Our target was a bacterial antibiotic biosynthesis monooxygenase, or possibly one domain of it. The site was a helical stretch and a neighbouring strand, and the binder was a nanobody, numbered here sequentially along its chain.

The target sequence: MIQVIASISYDSSKSDELREILNWIVPLVHAEAGCRKYLPTVDCPMGLAIQETDSRVFTMVEEWEDEASLQAHLAAPHMDEFRERVQGIVTGVTVKVLKDF

The starting nanobody: EVQLVESGGGLVQPGGSLRLSCTASGMIFNLVGMGWYRQAPGNQRELAATIFSNGNTLYADSVKGRFTISRDKNTVYLQMNSLKPEDTAVYYCHLLIFRPSVGFLSYWGQGTQVTVSS

Folding the sequences together gives this model.
């Protein structure tokens, strides 16, 4: 089981457009073999001193059965279309690919 | 700018072989993978094979055991053996890279026709 945490910076003036793109892509990713979770999230402020927040970042929380499933996801044609649609909206990406401790 | 130059397509009889090649040139950073997608008339483009930067390979079920992907730096090769009429398609070279400022970026070749017919 592979966990992915992607921190995605975006142009907040285009948040409605981004939401429409995410609504379109999420069902397609859920239909991929080996996709267990693919969830766009935003900060839930809890008032914790250690909690980091950034309203210009959304976090994609993902779970994949194995490395092969994640690699197939990266190669999927609908992900190529997603990348084209978010050009000019997404301004930065960092990714953690994680396994059980 | 990135350019992809493909070669090796053509007409072949069933059971025959072809070898495709694709060279990527330009400024290529943080290579994620290179591969081949194909599109037959009336169908959507589908993955045939890809090789990732860590050396892992991914094949469509329909080509496993007949196709072999390999990479030497920025050149990817697809050895296609035991070709069937169902393999007839336009084959597109694909390059996937990562740039932290924009994320993943895909580049596509112009496509090369492979025709398997008696």
């Amino acid at each position: 089981m592979i966990q992915v945490i992607a921190s995605i910076s975006y142009d907040s003036s285009k948040s409605d457009e981004l939401r429409e793109i995410l609504n379109w892509i999420v069902p397609l990713v859920h239909a991929e073999a080996g996709c267990r979770k693919y969830l766009p999230t935003v900060d839930c402020p809890m008032g914790l001193a250690i909690q980091e927040t950034d309203s210009r970042v959304f976090t994609m929380v993902e779970e994949w059965e194995d490395e092969a499933s994640l690699q197939a996801h990266l190669a999927a044609p609908h992900m190529d279309e997603f990348r084209e649609r978010v050009q000019g909206i997404v301004t930065g990406v960092t990714v953690k690919v994680l396994k059980d401790f | 700018e990135v350019q992809l130059v493909e070669s090796g397509g053509g007409l072949v009889q069933p059971g025959g072989s072809l070898r495709l090649s694709c060279t990527a040139s330009g400024m290529i950073f943080n290579l994620v993978g290179m591969g081949w997608y194909r599109q037959a008339p009336g169908n959507q483009r589908e993955l045939a094979a890809t090789i990732f930067s860590n050396g892992n390979t991914l094949y469509a079920d329909s080509v496993k055991g007949r196709f072999t992907i390999s990479r030497d730096k920025n050149t990817v090769y697809l050895q296609m053996n035991s070709l069937k009429p169902e393999d007839t398609a336009v084959y597109y070279c694909h390059l996937l890279i990562f740039r932290p400022s924009v994320g993943f970026l895909s580049y596509w070749g112009q496509g090369t026709q492979v025709t398997v017919s008696s």

Nothing was measured at the bench: every structure was computed, and every effect was judged from the predicted interface.

At the start, the nanobody's CDR2 lay against the target's Glu67, Gln71 and Ala72. Its CDR3 reached Leu74, Asp80 and Arg83 on the helical part and Val93 on the strand, while its framework met Ala75, Pro77 and Asp80. Each variant mutated the nanobody and was compared with the working design, the best one up to that point.

What p.Ser101Leu did, basically, was reduce predicted binding. Ser101, in CDR3, had only grazed the target's Val90, Thr91 and Gly92, and with leucine the nanobody could not be placed reliably. Such faint contacts did not explain the loss, though a bulky, oily side chain may have suited this part of the loop poorly.

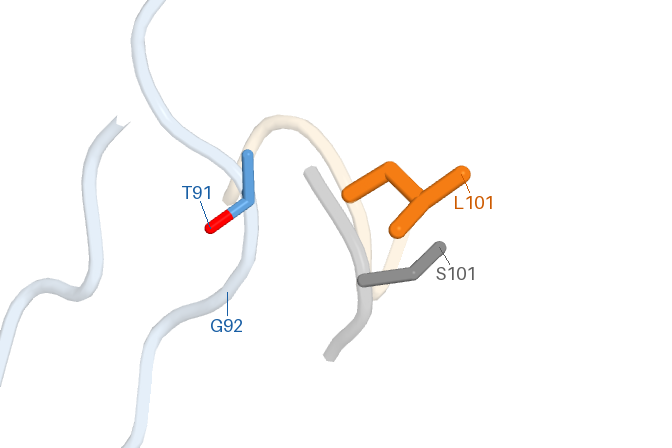
Here p.Ser101Leu is shown beside the target's Thr91 and Gly92, with the old side chain gray, the new one orange and target residues blue. In every panel, a dashed line is a polar contact in that particular model; the text goes by what most predictions agree on, which may be fewer bonds.

Variant p.Leu58His, set against the target, gave a large loss in predicted affinity. Leu58, in CDR2, had rested on the target's Ala72, and with histidine the binding arrangement became uncertain. Alanine offers only a methyl group, which probably made a better partner for leucine than for a polar ring.

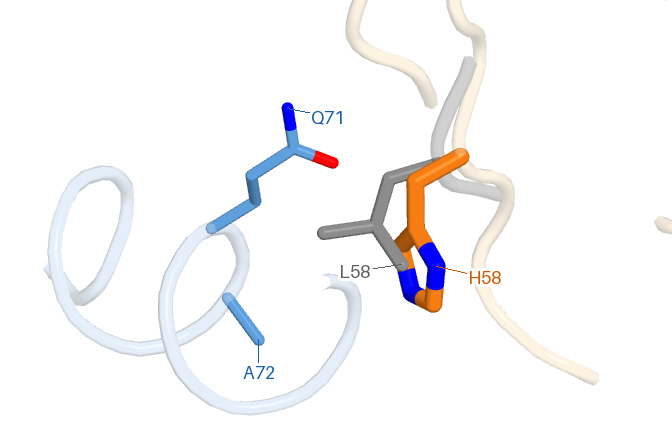
The p.Leu58His variant is laid onto the earlier pose, near the target's Gln71 and Ala72.

The p.Asn56Ser variant, modelled in complex with the target, was seemingly no different as a binder. The shorter serine lost the hydrogen bond from this CDR2 position to the target's Glu67. Elsewhere, the nanobody's Phe52 left Gln71 and its Ser106 let go of Asp80 and Arg83, while its Tyr37 bonded to the Gln71 backbone and its Trp108 met Ala75. The changes may have cancelled out, and Asn56 stayed.

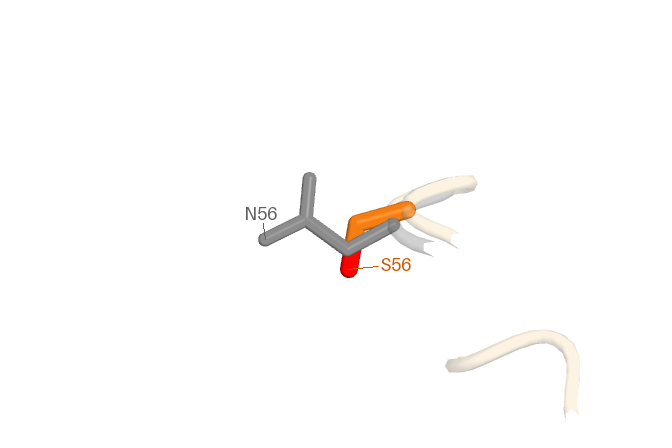
For p.Asn56Ser, the old binder is laid onto the new pose, with no target residue close enough to draw.

The mutation p.Phe104Arg was a heavy predicted loss for binding. Phe104, in CDR3, had leaned on the target's Leu74 and Arg83, and the arginine variant found no dependable position. It likely suffered both from losing a hydrophobic ring and from bringing a positive charge up to Arg83.

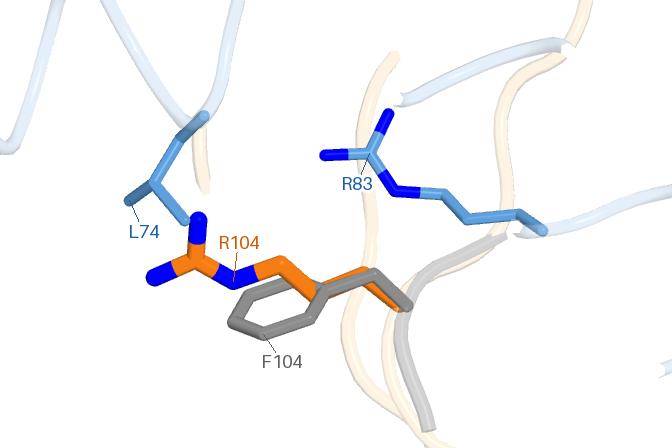
The p.Phe104Arg variant is laid onto the earlier pose, beside the target's Leu74 and Arg83.

What p.Asn54His, p.Phe98Trp and p.Phe104Tyr did together was cut predicted binding sharply. Asn54, in CDR2, had hydrogen-bonded to the target's Glu67, while in CDR3 Phe98 had covered Val93 and Phe104 had met Leu74 and Arg83. All three side chains grew and no clear complex emerged, but I could not blame any one of them from this variant.

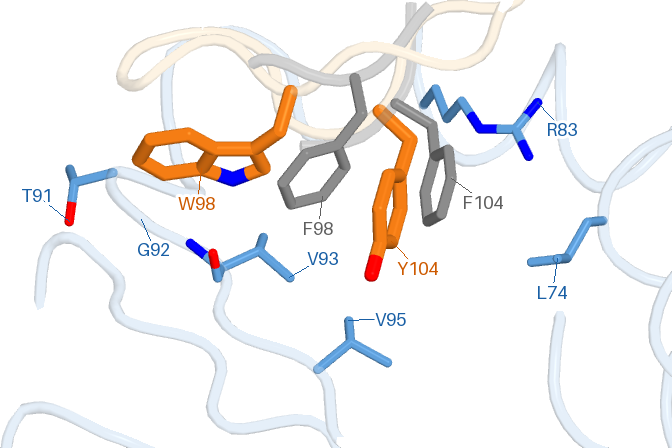
Mutations p.Phe104Tyr and p.Phe98Trp appear with the target's Leu74, Arg83, Thr91, Gly92, Val93 and Val95.

Variant p.Ser106Glu showed a steep drop in computed affinity. Ser106, in CDR3, had hydrogen-bonded to the target's Asp80 and Arg83, and with glutamate the docking was unreliable. You might expect a salt bridge to Arg83, but the longer, negative side chain would also have approached Asp80, and repulsion or crowding plausibly prevailed.

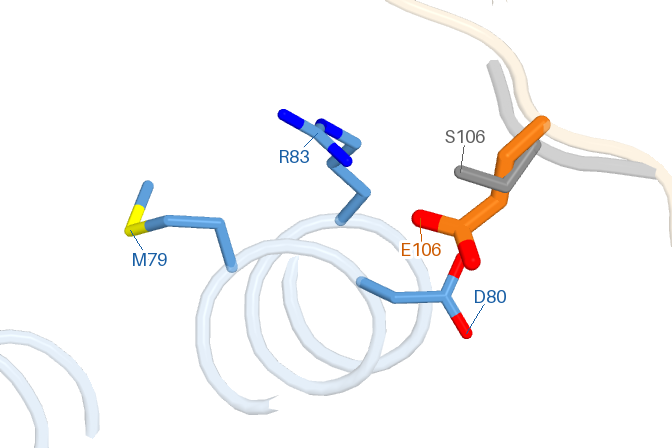
The p.Ser106Glu variant is laid onto the earlier pose, near the target's Met79, Asp80 and Arg83.

The p.Gly33Ser variant, modelled with the target, was seemingly a stronger binder. Gly33, in CDR1, had made no lasting contact, whereas serine hydrogen-bonded to the target's Gln71, whose amide readily pairs with a hydroxyl. The nanobody's Phe104 also reached Val95 and its Trp108 reached Ala75, although its Ser106 lost the bond to Arg83. The added bond and packing probably outweighed that loss, and this became the working design.

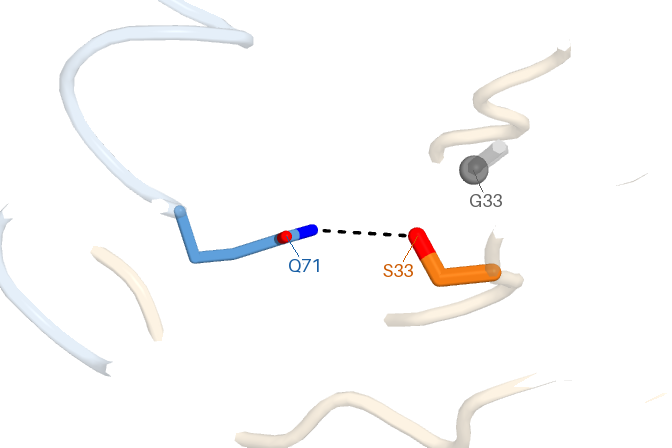
The mutation p.Gly33Ser is shown beside the target's Gln71.

The mutation p.Leu96Phe was a large predicted loss for binding. Leu96, in CDR3, had sat against the target's Leu74, and with phenylalanine the complex was poorly defined. Both side chains are hydrophobic, so I suspected shape: a broad, rigid ring may not have fitted where leucine did.

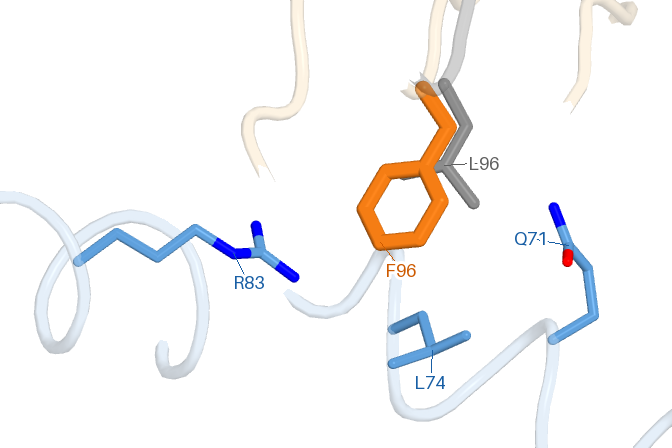
The mutation p.Leu96Phe appears among the target's Gln71, Leu74 and Arg83.

What p.Phe104Val did was weaken predicted binding. Valine kept the hydrogen bond from this position's backbone to the target's Arg83, but lost the ring's contacts with Leu74 and Val95, and the nanobody's Phe98 slipped off Val95 too. Valine was apparently too short to span that hydrophobic patch.

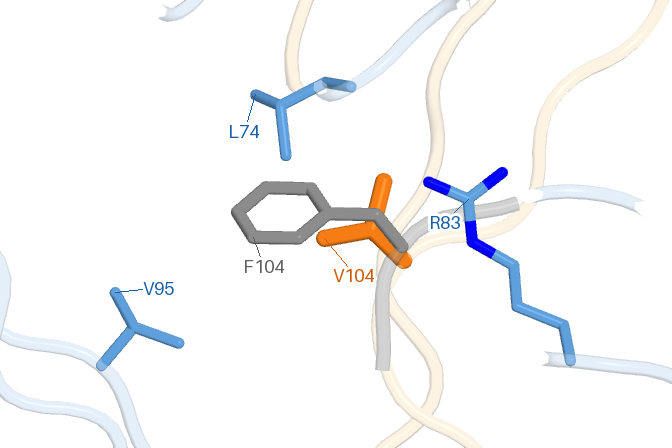
The mutation p.Phe104Val is shown with the target's Leu74, Arg83 and Val95.

Variant p.Gly103Tyr came out with far lower predicted affinity. Gly103, in CDR3, had just brushed the target's Val93, and with tyrosine no convincing complex formed. Glycine takes little room and permits unusual backbone angles, so the ring may have crowded the interface or distorted the loop.

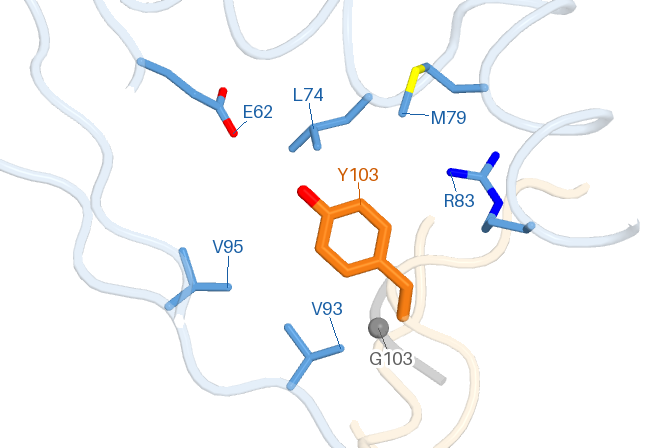
The mutation p.Gly103Tyr appears among the target's Glu62, Leu74, Met79, Arg83, Val93 and Val95.

The p.Leu96Asn variant, in the modelled complex, looked a much weaker binder. The nanobody had no trustworthy placement once the leucine facing the target's Leu74 was gone. Asparagine is close to leucine in size, but its polar amide presumably gained little from a hydrocarbon neighbour.

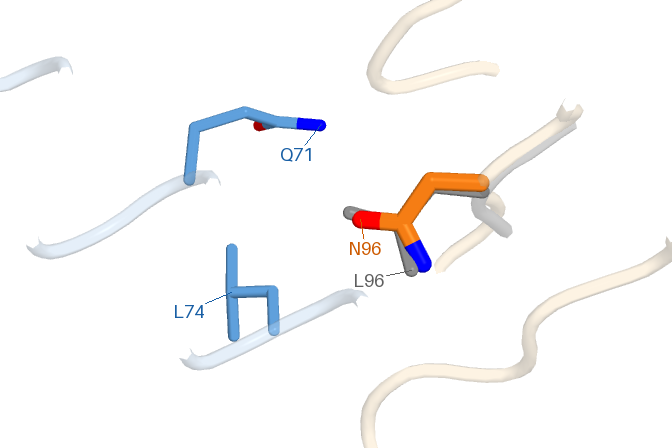
The mutation p.Leu96Asn is shown near the target's Gln71 and Leu74.

The mutation p.Leu96Val was a severe loss for predicted binding. Again the arrangement became uncertain. Valine is hydrophobic but one carbon shorter, and may have fallen short of the target's Leu74. With the phenylalanine and asparagine results, this suggested that the position needed leucine's shape as well as its oiliness.

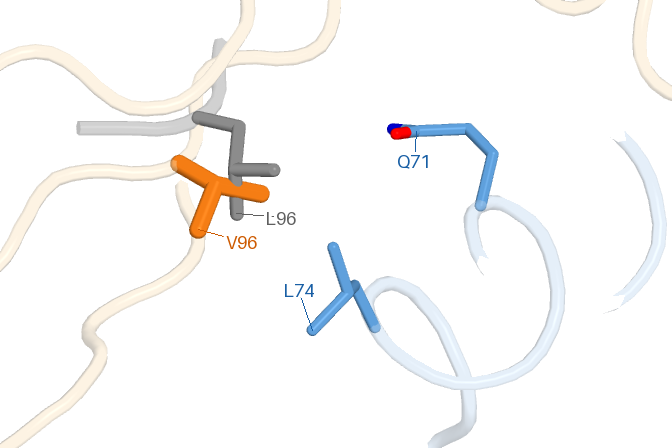
The mutation p.Leu96Val is drawn with the target's Gln71 and Leu74.

What p.Leu58Tyr, p.Phe98Leu and p.Ser101Arg did jointly was lower predicted binding a great deal. In the working design, Leu58 had lain along the target's Glu67 and Ala68, Phe98 had covered Val93 and Val95, and Ser101 had skimmed Val90 to Gly92. The variant could not be positioned with confidence. Lost packing or added bulk could have been responsible, but the effects were inseparable.

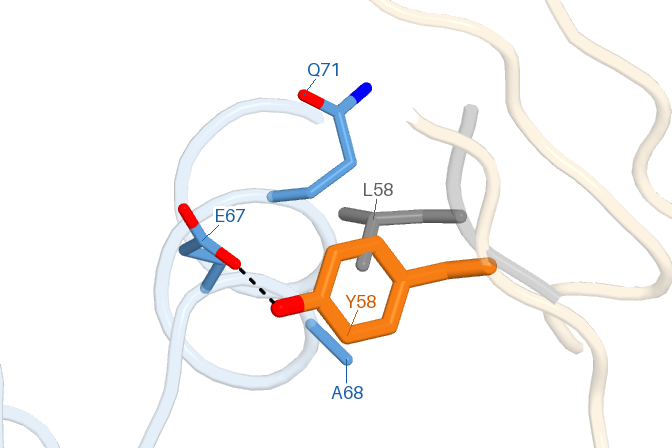
The mutation p.Leu58Tyr appears beside the target's Glu67, Ala68 and Gln71.

Variant p.Phe104Tyr, on its own, gave a large fall in computed affinity. Phenylalanine had contacted the target's Leu74 and Val95, with its backbone bonded to Arg83, and adding just a hydroxyl left the binding mode unresolved. That polar tip may have had neither room nor a partner. Like arginine and valine, tyrosine pointed to a need for a large, wholly nonpolar side chain.

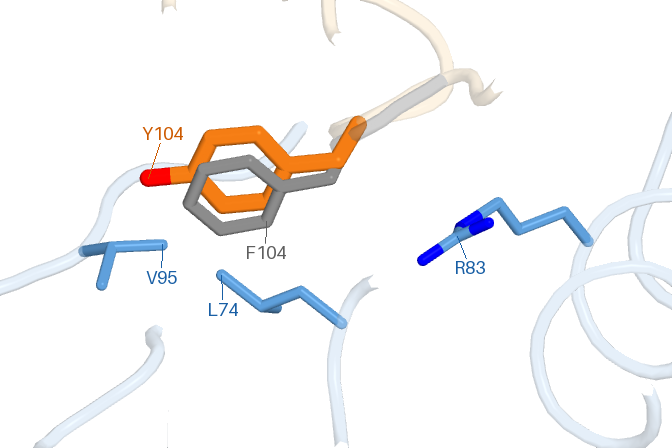
The mutation p.Phe104Tyr is shown with the target's Leu74, Arg83 and Val95.

The p.Leu58Asp variant, modelled against the target, was seemingly a far weaker binder. Aspartate gave up leucine's contacts with the target's Glu67 and Ala68 and hydrogen-bonded to Gln71, while the nanobody's Ser33 lost its own bond to Gln71. Negative charge near Glu67 may have hurt, but histidine had also fared badly here, so lost nonpolar packing was the likelier common cause.

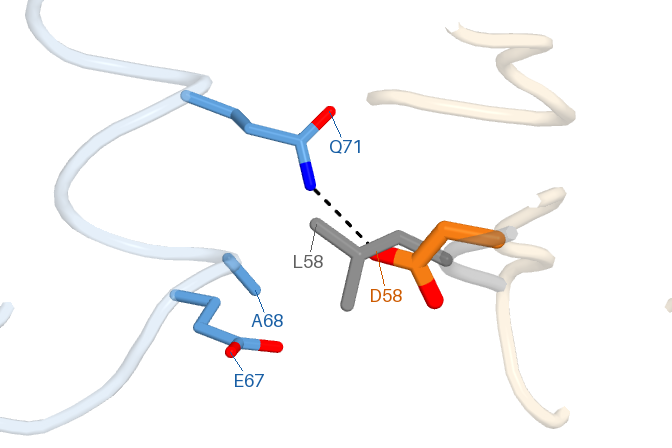
The mutation p.Leu58Asp is drawn near the target's Glu67, Ala68 and Gln71.

The combination of p.Leu96Pro, p.Phe98Leu and p.Pro100Arg was a major predicted loss for binding. These CDR3 positions had supplied packing against the target's Leu74, cover for Val93 and Val95, and a backbone-to-backbone hydrogen bond with Val93, respectively. No reliable complex remained. Given the earlier results, losing Leu96 was a natural suspect, though this variant did not isolate it.

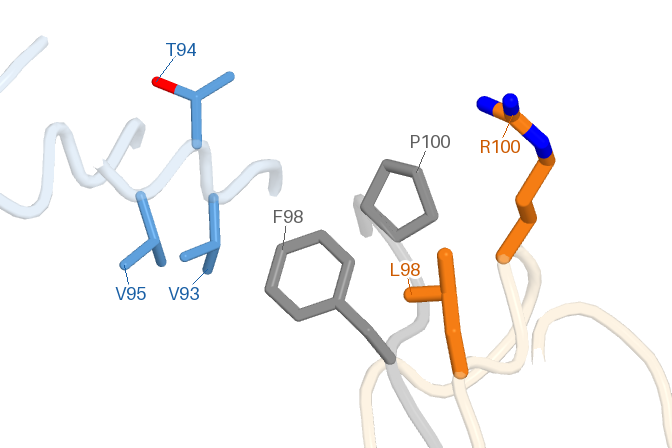
Mutations p.Pro100Arg and p.Phe98Leu are laid onto the earlier pose, by the target's Val93, Thr94 and Val95.

What p.Phe52Tyr did, basically, was boost predicted binding. This CDR2 ring stayed against the target's Gln71 and now hydrogen-bonded to it as well. In the nanobody's framework, Tyr37 also bonded to Gln71, and Leu47 settled against Ala68 and Gln71. The same swap had been costly at position 104, but here the hydroxyl had a polar partner, which probably made the difference. Tyr52 joined Ser33 in the working design.

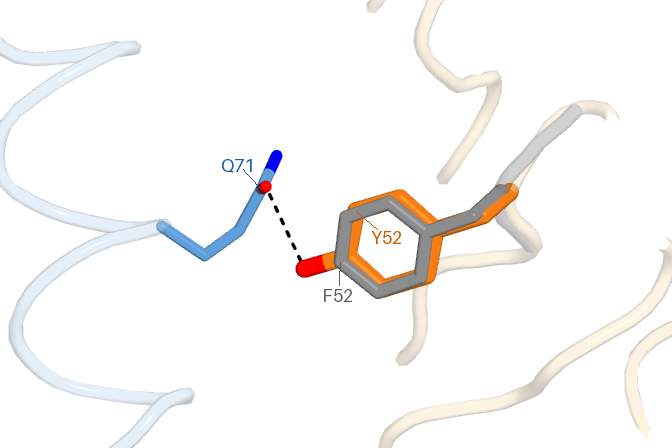
The mutation p.Phe52Tyr is shown beside the target's Gln71.

The variant with p.Ser33Leu, p.Thr50Ile and p.Leu96Thr showed a large loss in predicted affinity. Ser33 had by then been only lightly touching the target's Gln71, Thr50 in CDR2 had pressed against it, and Leu96 had met Leu74. The new complex was too uncertain to read. Crowding at position 33 or a short, polar residue at 96 could have been the trouble, but neither was tested separately.

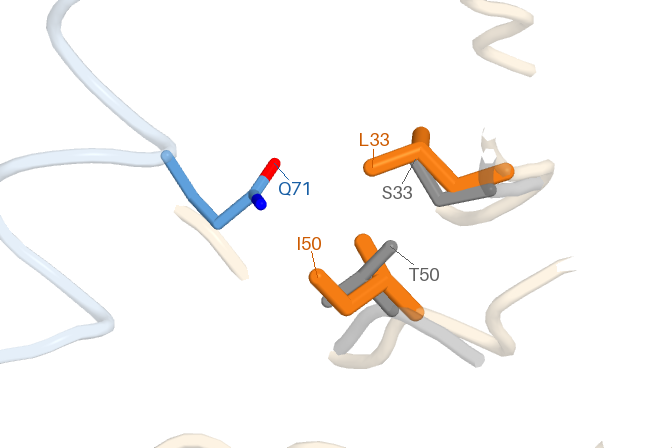
Mutations p.Thr50Ile and p.Ser33Leu appear with the target's Gln71.

The variant with p.Thr50Ile, p.Ile97Thr and p.Pro100Lys, modelled in complex, was seemingly a stronger binder. Ile50 lay against the target's Gln71 as threonine had, and position 97, in CDR3, made no consistent contact before or after. Lys100 kept proline's backbone hydrogen bond with the target's Val93, while the nanobody's Leu47 lost touch with Ala68. These contacts did not explain the gain, and no single mutation could take credit. All three were carried forward.

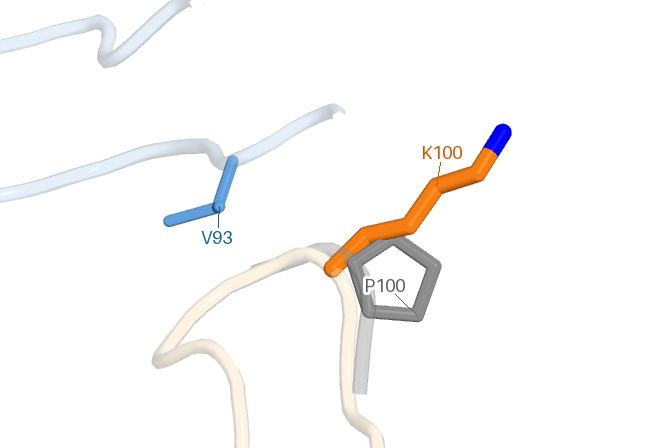
The mutation p.Pro100Lys is shown beside the target's Val93.

That was the best design overall, carrying p.Gly33Ser, p.Thr50Ile, p.Phe52Tyr, p.Ile97Thr and p.Pro100Lys. It was predicted to bind far better than the starting nanobody, although confidence in its interface was only moderate.

Its sequence: EVQLVESGGGLVQPGGSLRLSCTASGMIFNLVSMGWYRQAPGNQRELAAIIYSNGNTLYADSVKGRFTISRDKNTVYLQMNSLKPEDTAVYYCHLLTFRKSVGFLSYWGQGTQVTVSS

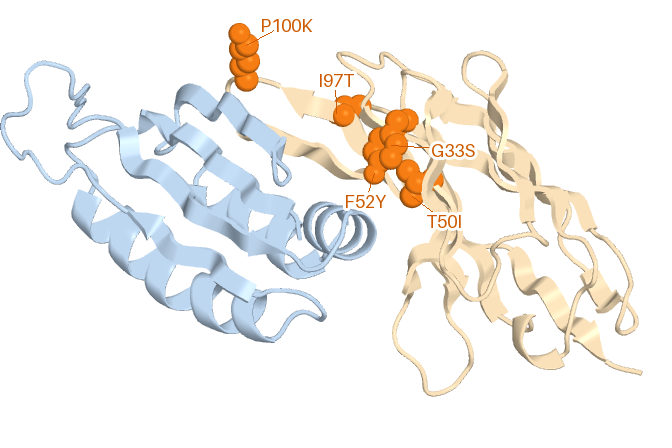
The whole final complex is shown with the target pale blue, the binder pale orange and the side chains that differ from the start as orange spheres.

So what did this target want? The predictions favored surrounding its Gln71, with hydroxyls from the nanobody's Ser33 and Tyr52 making hydrogen bonds, and Leu47, Ile50 and Leu58 packed alongside. They favored closely fitted hydrophobic side chains in CDR3: leucine at 96 and phenylalanine at 104 against the target's Leu74, with Phe98 on Val93, though Phe98 was never changed alone. The nanobody's Tyr37, His94 and Trp108 covered the target's Ala75. Backbone hydrogen bonds tied position 104 to the target's Arg83 and position 100 to its Val93, the latter with either proline or lysine, while the bond from the nanobody's Asn56 to Glu67 looked dispensable.

On the nanobody side, the predictions argued against polar or charged replacements for Leu58, changes of size or polarity at Leu96 and Phe104, bulk at Ser101 and Gly103, and glutamate at position 106, near the target's Asp80. They favored adding polar groups where Gln71 could accept them, while keeping the surface facing Leu74 snug and nonpolar.